# Minibinder substitutions against an SDR family oxidoreductase

The target was an SDR family NAD(P)-dependent oxidoreductase from Heyndrickxia oleronia.

Target sequence: MLLLSTVHDMTFSLWDHTIRLNLYSSFLVTNAFLPIMRKQKYGRIVSITSAMANFEYEGLGAYSAAKAGLEGLMRTVAIEEKNHGILVNMFDPGNLKTEQNPYGEGEPAMVVAGIVKLATLPADGMNGQVIRANQ

Starting binder: SQESSASKMALIIYDVSPYFSRLDTEPVPSDNPTSDERIRKQMEKMIELGKKFSQALREEDEEKIEKLIEKMASAQQKLGEILQQEREKEEKSQ

All structures and binding outcomes here were predicted by a model, not measured.

## 1. Asp15Trp + Ser17Glu + Arg87His

Binder Asp15 hydrogen-bonded to target Tyr63, Ser17 grazed target Asn22 and Tyr63, and Arg87 formed a salt bridge with target Asp16. Per the model, the substitutions probably left affinity about the same, so the starting binder remained the baseline. Trp15 lay against target Asn22, Tyr63, Ala66 and Lys67, and His87 hydrogen-bonded to target Asp16, perhaps offsetting the lost polar contacts.

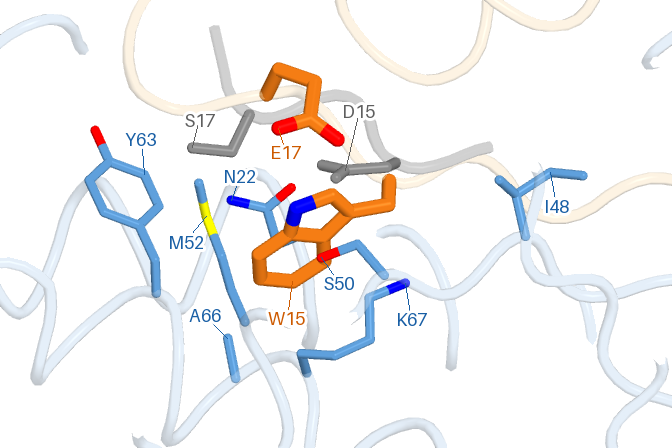
Asp15Trp and Ser17Glu near target Asn22, Ser50 and Tyr63, with old side chains gray, new ones orange and target residues blue. These views use one predicted model apiece and draw its polar contacts as dashes; the text counts only contacts that most of the models share.

## 2. Ile12Phe + Ile39Met + Phe53Tyr

Ile12, on the binder's strand, rested against target Ile48 and Ile115. In the first helix, Phe53 touched target Ala119, while Ile39 had no lasting contact. Adding these substitutions was expected to weaken binding, and they were dropped. The model could not place the binder reliably, leaving the cause unclear.

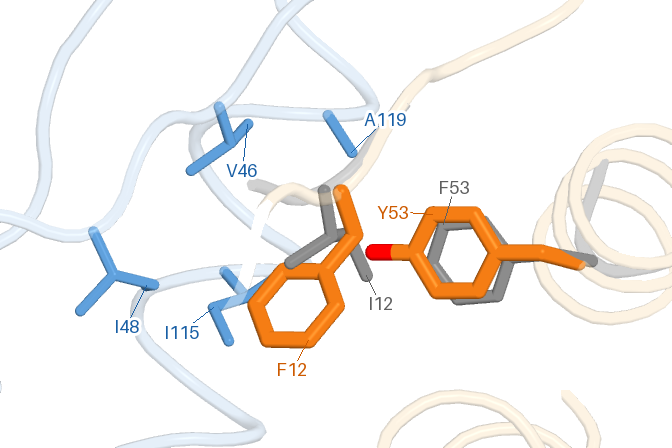
Ile12Phe and Phe53Tyr near target Val46, Ile48, Ile115 and Ala119.

## 3. Ser17Gln + Met43Leu

Binder Ser17 sat in a loop, brushing target Asn22 and Tyr63, and Met43, in the first helix, lay on target Leu28 and Val29. With these changes, recognition was predicted to improve greatly, and this became the baseline. Leu43 also reached target Ala32, while Gln17 remained peripheral. Branched, less flexible leucine may suit this hydrophobic helix face, though neither change was tested alone.

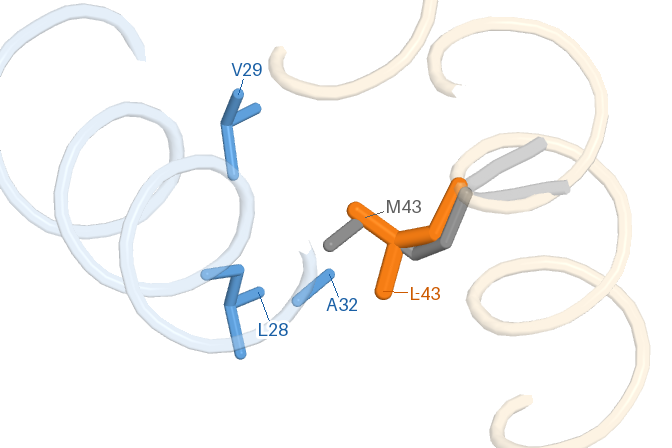
Met43Leu against target Leu28, Val29 and Ala32.

## 4. Lys8Asn + Ile69Val + Gln84Ile

Binder Lys8 leaned on target Tyr42. In the second helix, Ile69 touched target Val112 and Ile115, and Gln84 touched target His17. Per the model, the set probably boosted affinity, and it was carried forward. Asn8 kept its contact, Val69 retained only target Ile115, and Ile84 spread across target His17, Arg20 and Leu21. That wider nonpolar contact may have contributed.

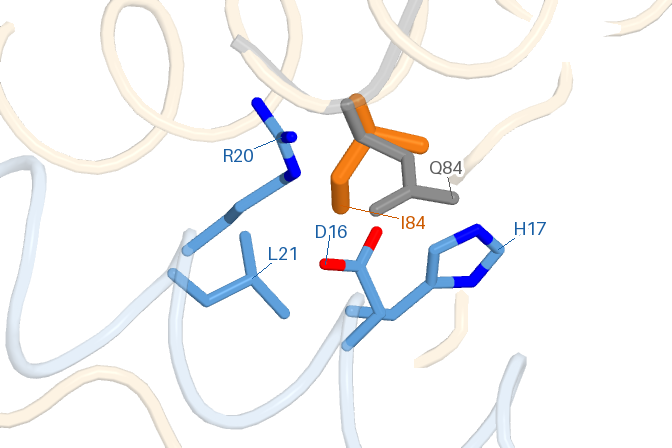
Gln84Ile beside target His17, Arg20 and Leu21.

## 5. Ser4Ile + Met9Val

Binder Ser4 had no regular partner, whereas Met9 nestled against target Phe33 and Met37 and made a backbone hydrogen bond with target Arg44. Adding the pair was predicted to make binding much weaker, so the baseline stood. No dependable bound structure emerged to show which substitution mattered.

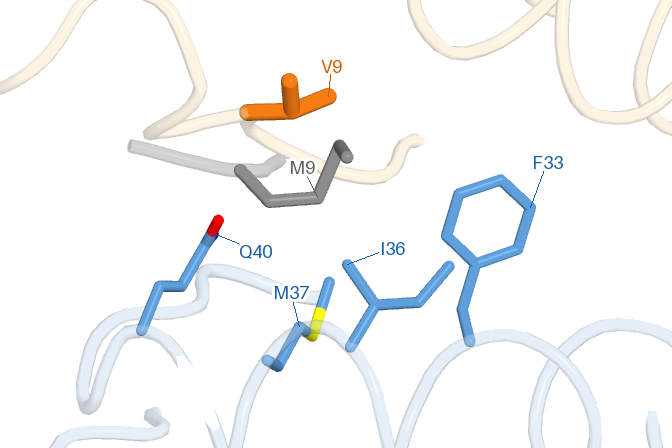
Met9Val near target Phe33, Ile36 and Met37.

## 6. Asn8Lys + Met9Leu + Leu23Val + Ile65Lys

Binder Asn8 touched target Tyr42, and Met9 touched target Phe33 and Met37. Leu23 made no consistent contact, and Ile65 skimmed target Val112 and Val116. With these changes, recognition was expected to deteriorate sharply, and none was kept. The binder's placement was uncertain, so contacts offered no explanation, though a charge at position 65 might sit poorly near the target's valines.

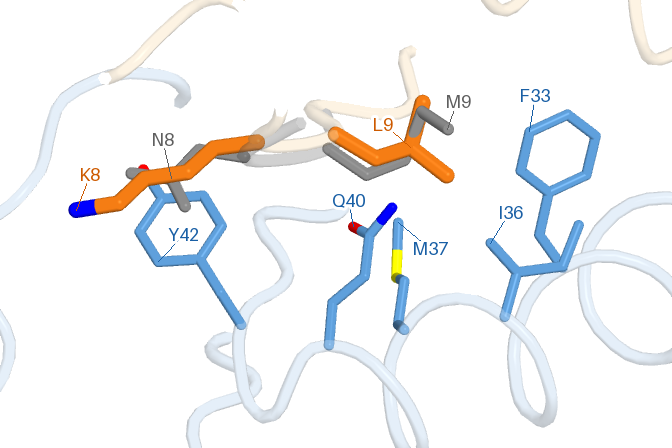
Met9Leu and Asn8Lys near target Phe33, Met37 and Tyr42.

## 7. Ser21Thr + Leu68Thr

Neither Ser21, in a binder loop, nor Leu68, in the second helix, consistently touched the target. Per the model, the pair probably did not alter affinity, and the baseline was retained. Both threonines also stayed clear of the target, which likely explained the tolerance.

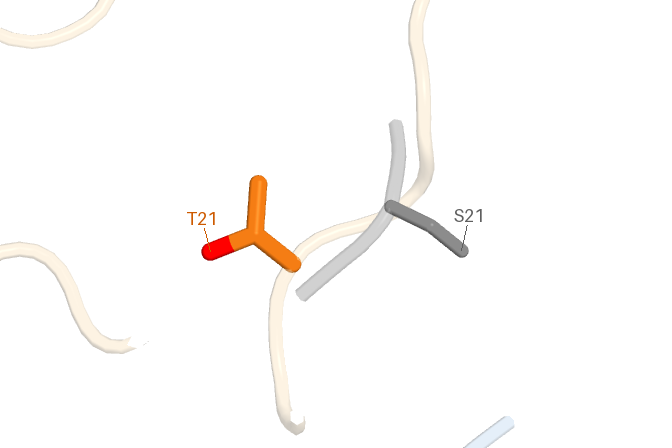
Ser21Thr, with no target residue close enough to draw.

## 8. Phe20Leu + Leu79Ala + Arg87Tyr

Binder Phe20 grazed target Gln100, Leu79 rested on target Ser25, and Arg87 paired with target Asp16 while lying near the like-charged target Arg20. Adding these substitutions was expected to make binding far weaker, and they were discarded. Ala79 only brushed target Val29, Tyr87 lacked the salt bridge, and binder Val16 lost target Leu21 and Asn22. Design 1 had tolerated losing Arg87, so reduced packing at position 79 was a likelier cause than the missing charge.

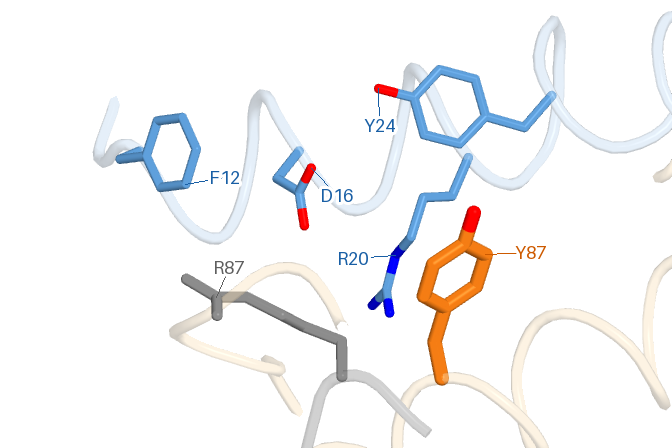
Arg87Tyr near target Phe12, Asp16, Arg20 and Tyr24.

## 9. Met9Val + Ala10Val + Pro18Arg + Arg87Gly

Binder Met9 lay on target Phe33 and Met37, which Ala10 touched only lightly. Pro18 contacted target Leu2, and Arg87 bridged to target Asp16. With these changes, recognition was predicted to improve, giving a new baseline.

Val9 added target Ile36 but lacked the backbone bond to target Arg44, and Val10 stayed marginal. Arg18 hydrogen-bonded to target Ser50 and lay along target Tyr63, while Gly87 gave up the salt bridge but removed a positive charge beside target Arg20. The new contacts and reduced repulsion may each have helped. Met9Val had also appeared in design 5, so its effect either depended on context or was outweighed by accompanying changes.

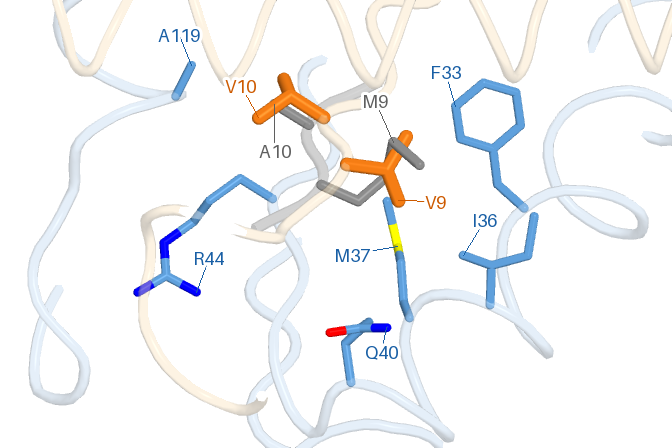
Met9Val and Ala10Val near target Phe33, Ile36, Met37 and Arg44.

## 10. Glu3Trp + Asn8Val + Met46Leu + Ile84Tyr

Binder Glu3 had no stable contact, while Asn8, Met46 and Ile84 touched target Tyr42, Val29 and His17, respectively. Per the model, the set probably lowered affinity greatly, and it was rejected. The binder shifted: Val8 left target Tyr42, Leu46 only skimmed target Val29 and Phe33, and Val9 lost target Phe33 and Ile36. Disrupted packing around the loop before the strand may have been responsible.

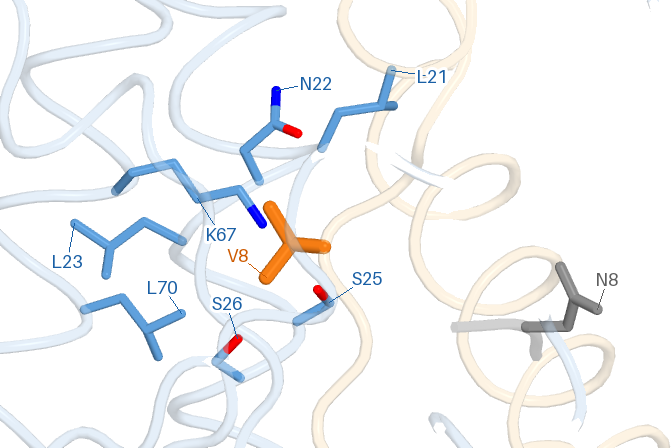
Asn8Val, with the old binder laid onto the new pose, near target Leu21, Asn22, Ser25 and Lys67.

## 11. Phe53Tyr + Leu83Ile

Binder Phe53 touched target Ile115, and Leu83 sat among target Arg20, Tyr24, Ser25 and Leu28. Adding the pair was predicted to make binding much weaker, so the baseline held. Both new residues kept the same partners, and the contacts did not explain the drop. Tyrosine's hydroxyl may suit a nonpolar site poorly, or β-branched isoleucine may destabilize the binder's helix.

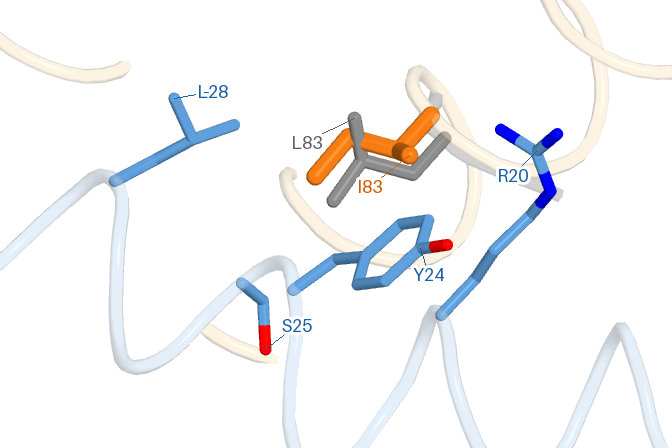
Leu83Ile among target Arg20, Tyr24, Ser25 and Leu28.

## 12. Glu3Thr + Leu11Trp + Gly80Met + Ile84Asn

Leu11, on the binder's strand, fitted against target Val29, Thr30, Phe33 and Ile45, its backbone bonded to target Arg44 and Val46. Glu3 had no partner, Gly80 brushed target Leu21 and Ser25, and Ile84 touched target His17. With these changes, recognition was expected to deteriorate severely, and they were dropped. The binder moved, and Trp11 kept the backbone bonds but lost target Thr30 and Ile45, suggesting that the indole was too bulky. Met80 reached target Leu21, while Asn84 made only glancing contact.

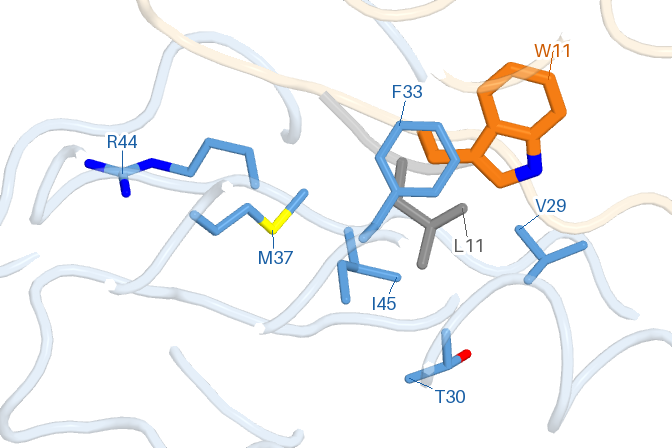
Leu11Trp near target Val29, Thr30, Phe33 and Ile45.

## 13. Ile47Phe + Leu83Ile

Binder Ile47 lay against target Ala32, Phe33 and Ile36, and Leu83 against target Arg20, Tyr24, Ser25 and Leu28. Per the model, the pair probably cut affinity sharply, leaving the baseline unchanged. Phe47 lost target Ala32, and binder Val9 and Leu43 lost target Ile36 and Leu28, respectively, perhaps crowded by the ring. Ile83 kept its contacts, but its presence in design 11 also made it a suspect.

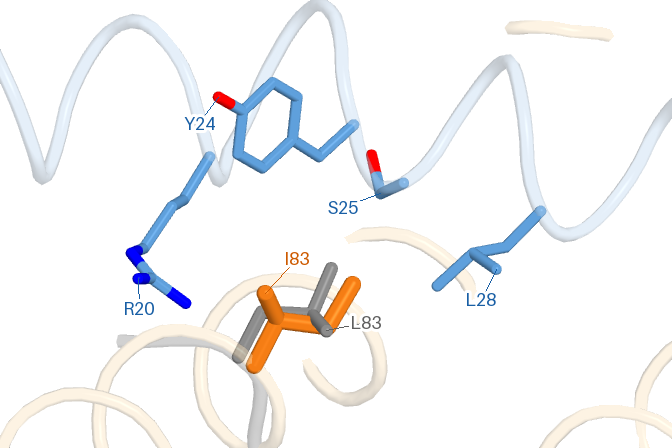
Leu83Ile beside target Arg20, Tyr24, Ser25 and Leu28.

## 14. Leu11Ala + Tyr14Phe + Tyr19Phe + Ile84Gln

Binder Leu11 occupied the pocket around target Phe33, and Tyr14 grazed target Ile48 and Ile115. Tyr19 lay on target Ile48, Pro93 and Leu96, and Ile84 on target His17. Adding these substitutions was expected to make binding weaker, and they were not kept. Ala11 preserved the backbone bonds but packed only against target Phe33, probably underfilling the pocket. Phe14 settled on target Ile115, Phe19 traded target Pro93 and Leu96 for Val111, and Gln84 still touched target His17.

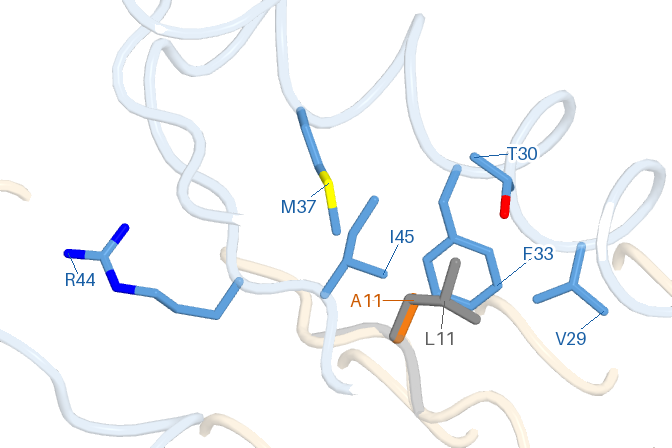
Leu11Ala near target Val29, Thr30, Phe33 and Ile45.

## 15. Leu11Ile + Arg22Gln + Leu57Asp + Leu79Phe

Binder Leu11 filled the same pocket, Arg22 had no lasting contact, Leu57 touched target Val116 and Thr120, and Leu79 touched target Ser25. With these changes, recognition was predicted to deteriorate greatly, so the baseline stayed. The binder shifted, and Ile11 kept only a backbone bond to target Val46, hinting that shape mattered as well as hydrophobicity. Asp57 lost target Val116, a poor neighbor for a charge, although Phe79 gained target Leu28 and Val29.

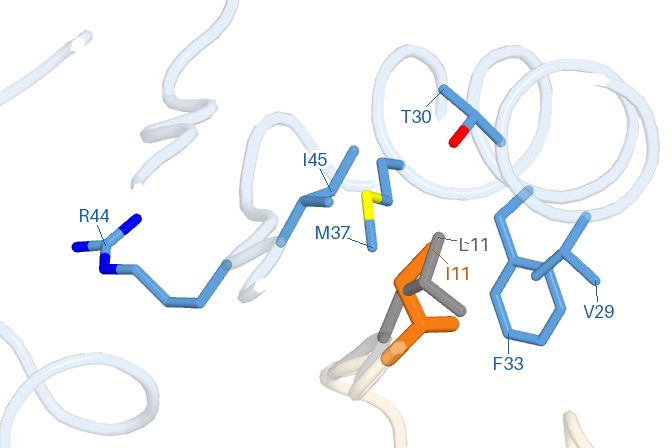
Leu11Ile near target Val29, Thr30, Phe33 and Ile45.

## 16. Ser7Gly + Leu11Lys

Binder Ser7 hydrogen-bonded to target Gln40, and Leu11 combined pocket packing with backbone bonds to target Arg44 and Val46. Per the model, the pair probably lowered affinity steeply, and it was discarded. The binder was displaced, neither new residue held a contact, and Val9 lost target Phe33, Ile36 and Met37. The cost of burying lysine's charge in a hydrophobic pocket was a likely contributor.

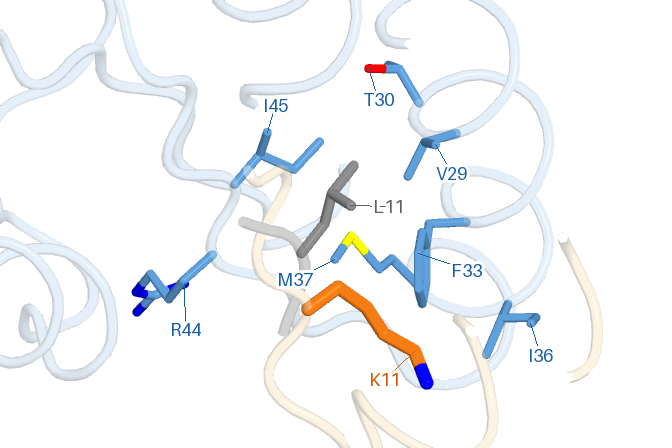
Leu11Lys near target Val29, Phe33, Met37 and Ile45.

## What the predictions favored

Design 9 was the best overall, with a confidently modelled interface and far better predicted binding than the start. It carried Lys8Asn + Met9Val + Ala10Val + Ser17Gln + Pro18Arg + Met43Leu + Ile69Val + Gln84Ile + Arg87Gly.

Final binder: SQESSASNVVLIIYDVQRYFSRLDTEPVPSDNPTSDERIRKQLEKMIELGKKFSQALREEDEEKIEKLVEKMASAQQKLGEILIQEGEKEEKSQ

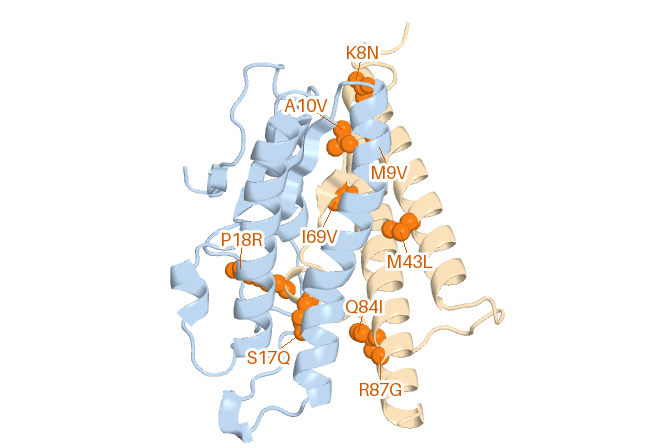
The final complex, with the target pale blue, the binder pale orange and side chains that differ from the start as orange spheres.

The predictions favored a binder strand, Leu11 to Ile13, paired with target Arg44, Val46 and Ile48 and anchored by aliphatic side chains. Leucine suited position 11: every design with tryptophan, alanine, isoleucine or lysine there fared worse, though always alongside other substitutions.

Around the strand, they favored nonpolar packing. Binder Val9, Leu43, Met46 and Ile47 covered the target helix from Leu28 to Met37, Phe53 and Leu57 met the helix from Ile115 to Thr120, and Leu79, Leu83 and Ile84 lay along the stretch from His17 to Leu28. Polar groups fitted the loops, with binder Ser7 bonded to target Gln40, Asp15 to target Tyr63 and Lys67, Gln17 to target Asn22, and Arg18 to target Ser50. A salt bridge from position 87 appeared dispensable.

With the caveat that no substitution was tested alone, the predictions argued against charges on the hydrophobic patches, aromatic rings at binder positions 12 and 47, tyrosine at 53 and isoleucine at 83.